Fitting a nanobody to an abasic site processing protein

This site on the abasic site processing protein from Eubacteriales posed a mixed chemical problem: a binder had to cover a hydrophobic patch between helices and strands while accommodating the arginines and glutamates around it. All structures, gains, losses and ties described here were estimated by computation, not measured.

Target: MCGRYYIDQEDTLSEIRQIIDAVNRRYQDSQVIKELRLGEISPGQIVPAVRLRRSEDSSVLIPELVRWGFKKPQGKGLLINARSETAAEKPTFRRPLRTARLLIPAHAFFEWRTDKRSNKKIKMKCYNPQSEMFYMAAIARQEPLSDPEDASDRVMRFVILTTQANESVQSIHDRMPLIIPGNHVRAFLEDESEAIRILSRPVDIMLSAVQVD

Starting nanobody: EVQLVESGGGLVQPGGSLRLSCAASGRGFSYLTMAWFRQAPGQEREFVAGIFGGSGRILYADSVRGRFTNSRDNSKNTLYLQMNSLRAEDTAVYYCAAVYLNLGSLKSDPKSYEYWGQGTLVTVSS

The predicted pose of the binder on its target:
């Protein structure tokens, strides 16, 4: 289960830095910017994302702050992932997939490999050795406000789309985030039909992993 | 909210020079990705020169490389286009455009820009 990822706040050169700076500018007068989390990201935190805004004459990338996790009914915690193989069919995810796709920038994600002899959990940092960052596919929704006066309650919530782990990750865990290569960013964000095609035939991106605990 | 105002257009002889200015209002000028586009009558808008937000990297269309210089003064919130060795085919309305986020190879696509000025006319004629 993909429940932890990493944004290196020391990075000055990658597209993630551009996104962080754009979010800081957009939200500089809002209380919600004070809740922005970088570094090791956990569910429930407010983080940077990218969406697309289309009009007749423009198609511009929009930096946004979003909160990780859909609220479960009856206060039972958070849904943090959606399986890309079934998201179009599930009532919880069908409309978010159709109308509110996002990209979540990251330098890495974390997974825990179970050592079968000791039953010990070993924390692994998974990253793209060919690039300084990647985008994880996500879907979002606006949830009912519990406190209308709390600006952070107005941010959309998201779940990360997941896929079957490829050969580079399968020794660690059976699932991985669905990673969108840069040349597919606009296709994923612009059009539902293109997004579904990408989900059904994801580009196979081989990652490296290092133990970090 | 960003507002852009171009100035400095006018009539100039072939081989002459002209300097365009684009004054920007709003916050975060140094993080804006900004570009000059031009449009001749009956033509689509054509990318001329761009400057990346943050890094300040500059990109030129092939047709103007070596003749035009794009620069930015963050203290004055102003983008400049110095146009030298002007030719008749440089005649166009020149537009300043900006966006907070423009990733990858999309700098030359006018659809990727959110804010636009009203334009300033440059006429190169003897």

Numbering is sequential along each chain, with no antibody scheme. CDR3 made most of the starting contacts, and every substitution was in the nanobody.

The first variant had histidine in place of Tyr100 and valine in place of Leu106, CDR3 residues that had grazed target Ala22 and rested on target Arg186, respectively. Its rank was essentially unchanged, so the starting design remained the current lead. His100 made a backbone hydrogen bond to target Arg25, and Val106 kept the leucine's contact, suggesting some tolerance at both positions.

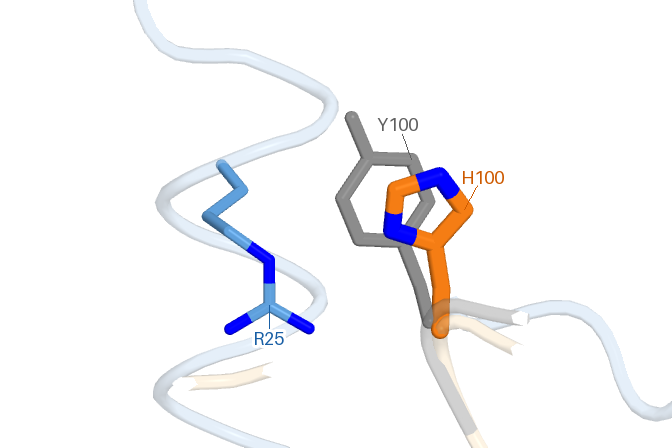
Histidine (orange) in place of Tyr100 (gray), with target Arg25 (blue). The close-ups each come from a single predicted structure, whose polar contacts are dashed; the text counts only contacts that most of the models share.

Next came serine in place of Tyr31, methionine in place of Ser112 and phenylalanine in place of Tyr113. In CDR1, Tyr31 had lain against target Asp21 and Arg25. In CDR3, Ser112 had hydrogen-bonded to target Arg186, and Tyr113 had brushed target Ser58 and Val60. This variant ranked higher and became the current lead. Ser31 hydrogen-bonded to target Arg25, while Met112 packed against target Arg186. The new bond may have helped, although no substitution was isolated.

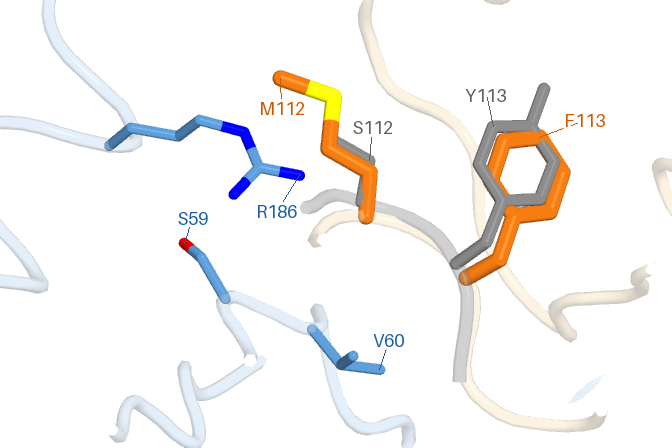
Methionine in place of Ser112 and phenylalanine in place of Tyr113, with target Ser59, Val60 and Arg186.

The third variant put lysine in place of Val99, isoleucine in place of Leu103 and tyrosine in place of Phe113, all in CDR3. Leu103 had nestled among target Glu15, Val50, Leu61 and Tyr135, while the other two skimmed target Val60. The predicted effect was strongly negative, and no reliable binding arrangement emerged. Isoleucine branches closer to the backbone and may have fitted poorly, but the added charge was also suspect.

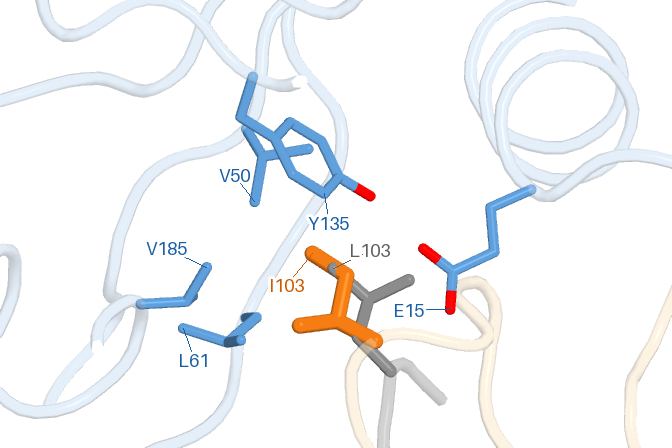
Isoleucine in place of Leu103, with target Glu15, Val50, Leu61, Tyr135 and Val185.

Threonine in place of that same Leu103 was then paired with alanine in place of Leu32, a CDR1 residue lightly touching target Arg25. The pair ranked far lower, and the nanobody could not be placed confidently. A small polar residue plausibly covered the hydrophobic patch less well.

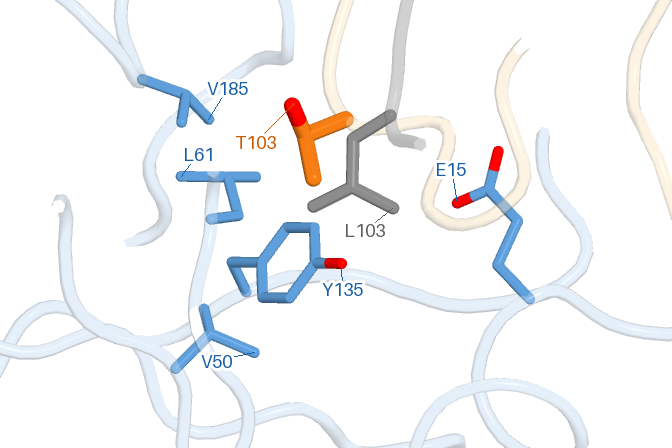
Threonine in place of Leu103, with target Glu15, Val50, Leu61, Tyr135 and Val185.

Another variant had tyrosine in place of Ser31 and lysine in place of both Tyr100 and Asn102. Ser31 and the Tyr100 backbone had hydrogen-bonded to target Arg25. Tyr100 also leaned on target Arg25 and Pro63, and Asn102 grazed target Gln18. The rank fell sharply, with no dependable complex. Extra positive charge near the arginine was one possible cause.

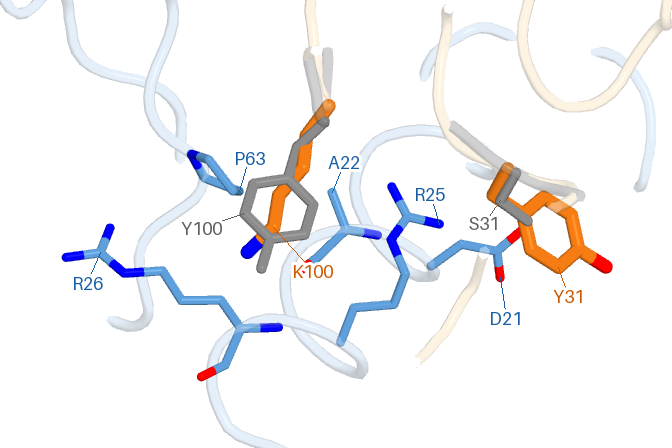
Lysine in place of Tyr100 and tyrosine in place of Ser31, overlaid on the earlier pose, with target Asp21, Ala22, Arg25, Arg26 and Pro63.

Tyrosine in place of both Leu32 and Leu101 followed, with aspartate in place of Met112. Leu101 had sat among target Gln18, Ile19, Ala22, Val50, Leu61 and Pro63, with Leu32 near target Arg25 and Met112 on target Arg186. This combination ranked much lower. Its placement was uncertain, but a large ring bearing a hydroxyl may have been hard to bury in the leucine's largely nonpolar niche.

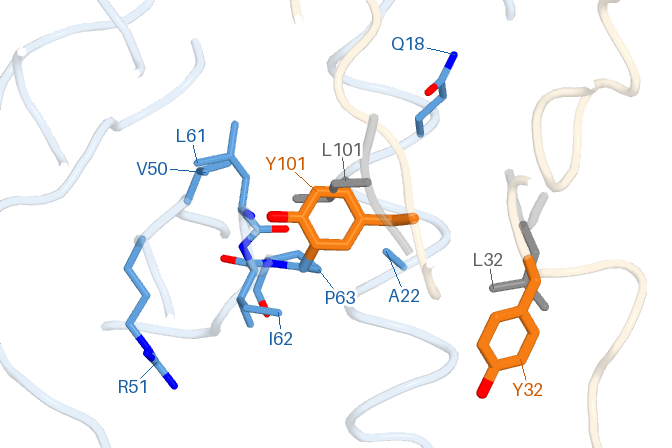
Tyrosine in place of Leu101 and Leu32, with target Gln18, Ala22, Val50, Arg51, Leu61, Ile62 and Pro63.

The seventh variant carried phenylalanine in place of Leu101 in that niche, alanine in place of Met112 beside target Arg186, and threonine in place of Ile58, a CDR2 residue without steady contacts. The predicted effect was negative. Phe101 retained most of the leucine's partners but lost target Ala22, and Ala112 scarcely reached target Arg186. Reduced packing at either position could have been responsible.

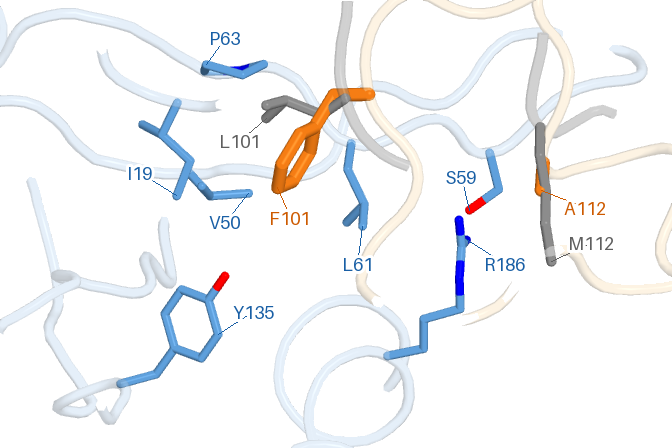
Phenylalanine in place of Leu101 and alanine in place of Met112, with target Ile19, Val50, Ser59, Leu61, Pro63, Tyr135 and Arg186.

Alanine in place of Gly54, which had no steady contact from CDR2, came with two reversions: serine in place of Met112 at target Arg186, and tyrosine in place of Phe113 near target Val60. The variant ranked higher and took over as the current lead, differing from the start only by Ser31 and Ala54. Ser112 regained its hydrogen bond, Leu106 settled against target Leu61 and Arg186, and Ala54 just reached target Asp21. A hydroxyl may have suited the arginine better than methionine did, but the credit could not be divided.

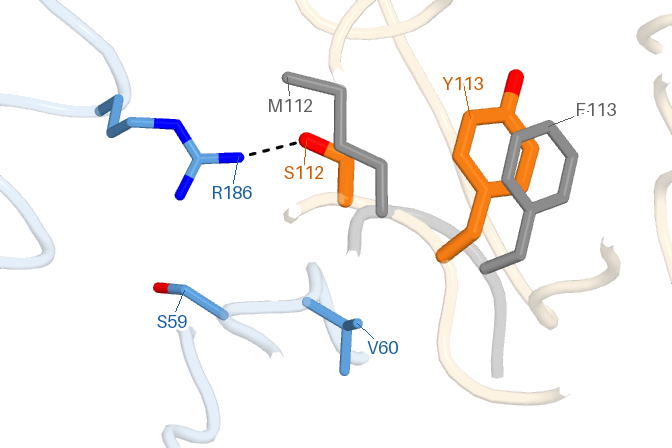
Serine in place of Met112 and tyrosine in place of Phe113, with target Ser59, Val60 and Arg186.

Then came alanine in place of Ser30, which had brushed target Arg25 from CDR1, and asparagine in place of Asp109, which had formed a salt bridge with target Arg186 from CDR3. The result ranked lower. Neither new residue held a steady contact. Asparagine resembles aspartate in shape but is neutral, making the lost bridge the likelier explanation.

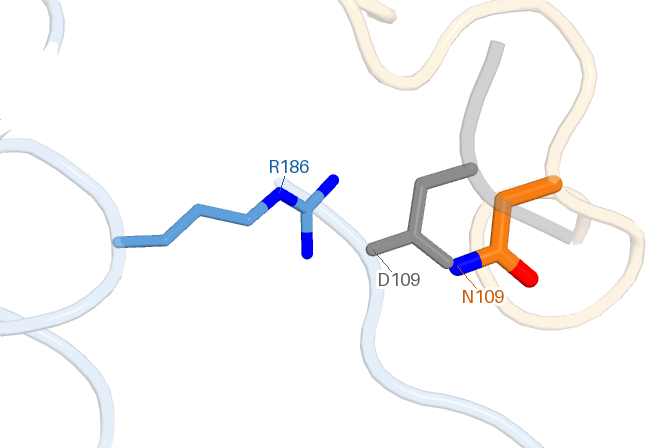
Asparagine in place of Asp109, with target Arg186.

The tenth variant had aspartate in place of Ser31, then resting on target Arg25, and tyrosine in place of Lys107, a CDR3 residue grazing target Gln18. Its predicted effect was positive, making it the current lead. Asp31 only skimmed the arginine and Tyr107 had no steady partner, so their own contacts did not explain the gain. Nanobody Ser105, however, acquired a hydrogen bond to the backbone of target Gly182, suggesting that the loop had settled differently.

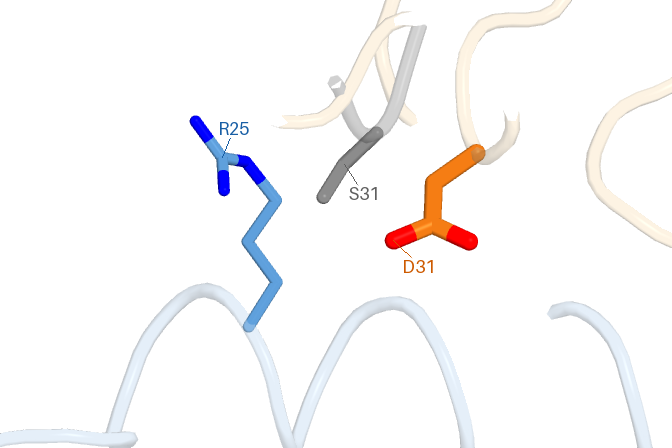
Aspartate in place of Ser31, with the earlier nanobody overlaid on the new pose beside target Arg25.

Phenylalanine in place of Asp31, tyrosine in place of Val99 and serine in place of Lys111 were tried together. Asp31 had lain near target Arg25 and Val99 against target Val60. Lys111 had shared a backbone hydrogen bond with target Ser59 and a salt bridge with target Glu190, despite nearby target Arg186. The variant ranked far lower and yielded no trustworthy arrangement. Either crowding by the rings or loss of the lysine's charge could have contributed.

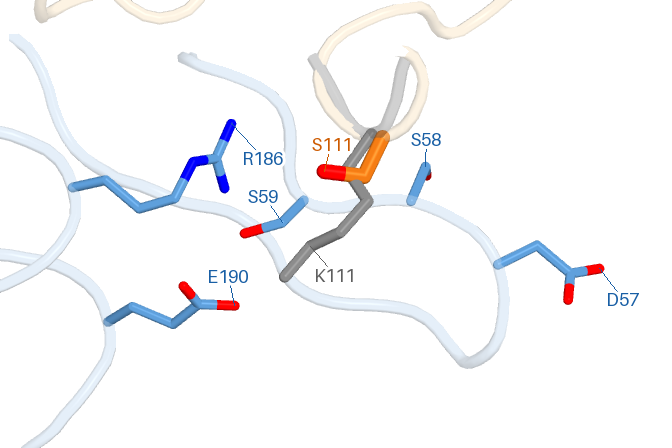
Serine in place of Lys111, overlaid on the earlier pose, with target Asp57, Ser58, Ser59, Arg186 and Glu190.

Arginine in place of that bridging Lys111 was combined with lysine in place of Ser112, the hydrogen-bond partner of target Arg186. Here the predicted effect was large and negative. Arg111 kept the backbone bond but lacked the salt bridge, and Lys112 brought positive charge against the target arginine, probably causing repulsion.

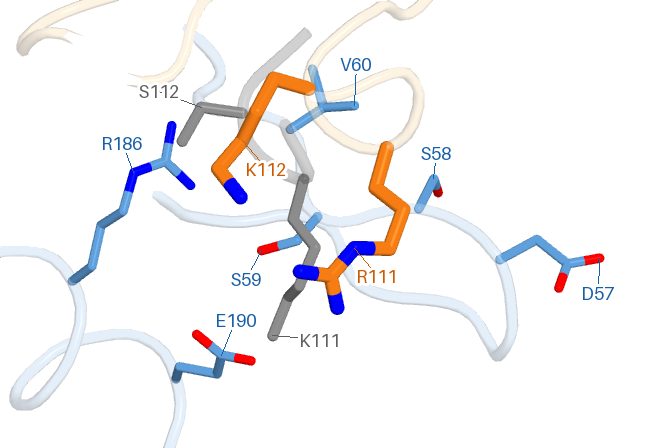
Arginine in place of Lys111 and lysine in place of Ser112, with target Asp57, Ser58, Ser59, Val60, Arg186 and Glu190.

The next variant had histidine in place of Gly28 and asparagine in place of Asp31, both CDR1 residues brushing target Arg25, plus valine in place of Ser112 at target Arg186. It ranked much lower. His28 and Val112 packed against their respective arginines, but the serine's hydrogen bond vanished, as did those from Gly104 to target Glu15 and Ser105 to target Gly182. Added packing apparently could not compensate.

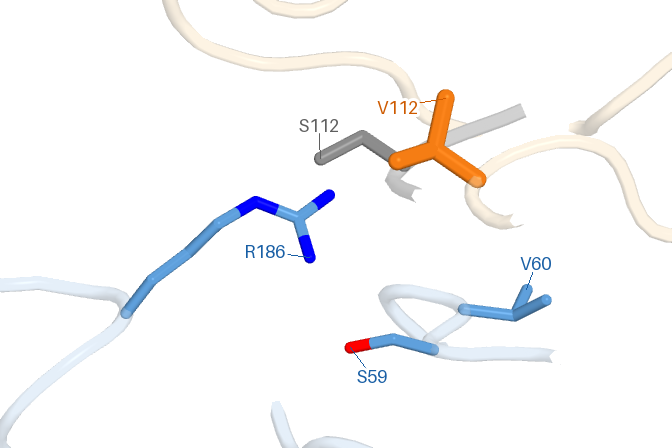
Valine in place of Ser112, with target Ser59, Val60 and Arg186.

Tyrosine in place of Asp31, near target Arg25, and lysine in place of Tyr107, which lacked a steady partner, restored two starting residues. The predicted effect was negative. Tyr31 lay against the arginine and Lys107 grazed target Gln18, but Ser105 lost target Gly182 and Leu103 lost target Tyr135. This again suggested an indirect influence on how CDR3 sat.

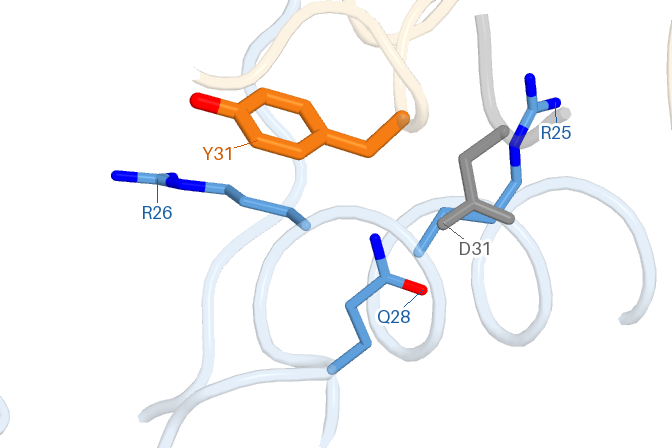
Tyrosine in place of Asp31, with the earlier nanobody overlaid on the new pose beside target Arg25, Arg26 and Gln28.

Lysine in place of both Phe52 and Ser55, CDR2 residues skimming target Gln18, accompanied aspartate in place of Leu103, which had contacted target Glu15, Leu61 and Tyr135. The rank dropped steeply. Asp103 formed a salt bridge with target Arg186 but kept only target Leu61 of its old partners, and Gly104 and Ser105 lost their hydrogen bonds. The charge may have drawn the loop out of position.

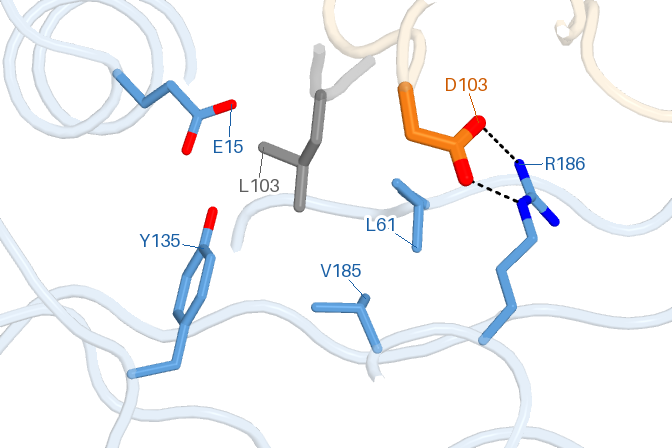
Aspartate in place of Leu103, with target Glu15, Leu61, Tyr135, Val185 and Arg186.

The best design was the tenth variant, with aspartate in place of Tyr31, alanine in place of Gly54 and tyrosine in place of Lys107. It ranked far higher than the start and had a confidently predicted interface.

Final nanobody: EVQLVESGGGLVQPGGSLRLSCAASGRGFSDLTMAWFRQAPGQEREFVAGIFGASGRILYADSVRGRFTNSRDNSKNTLYLQMNSLRAEDTAVYYCAAVYLNLGSLYSDPKSYEYWGQGTLVTVSS

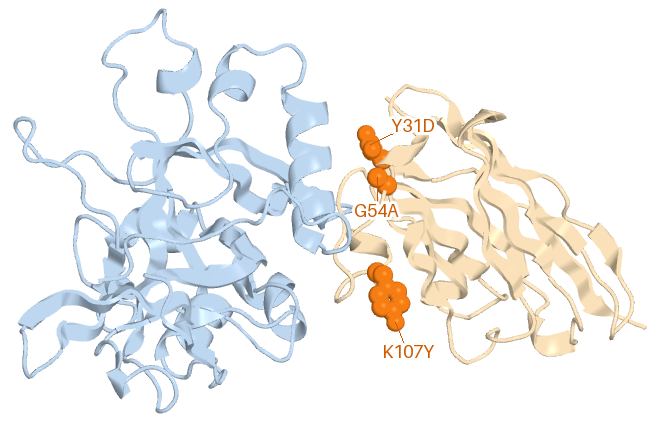
The final complex, with the target pale blue, the nanobody pale orange and side chains that differ from the start as orange spheres.

The predictions favored a CDR3 with two leucines on the hydrophobic patch: Leu101 against target Ile19, Val50, Leu61 and Pro63, and Leu103 against target Glu15, Leu61 and Tyr135. Compact Val99 and aromatic Tyr100 added packing. Around them, the favored pattern was complementary polar pairing: acidic Asp109 and the Ser112 hydroxyl at target Arg186, Lys111 at target Glu190 and Ser59, Glu114 at target Arg53, and hydrogen bonds from Gly104 and Ser105. At nanobody position 31, serine or aspartate fared better than an aromatic ring.

The predictions disfavored replacing either leucine, neutralizing Asp109, or adding positive charge beside target Arg25 or Arg186. Because substitutions always came in groups, each of these preferences remained an inference.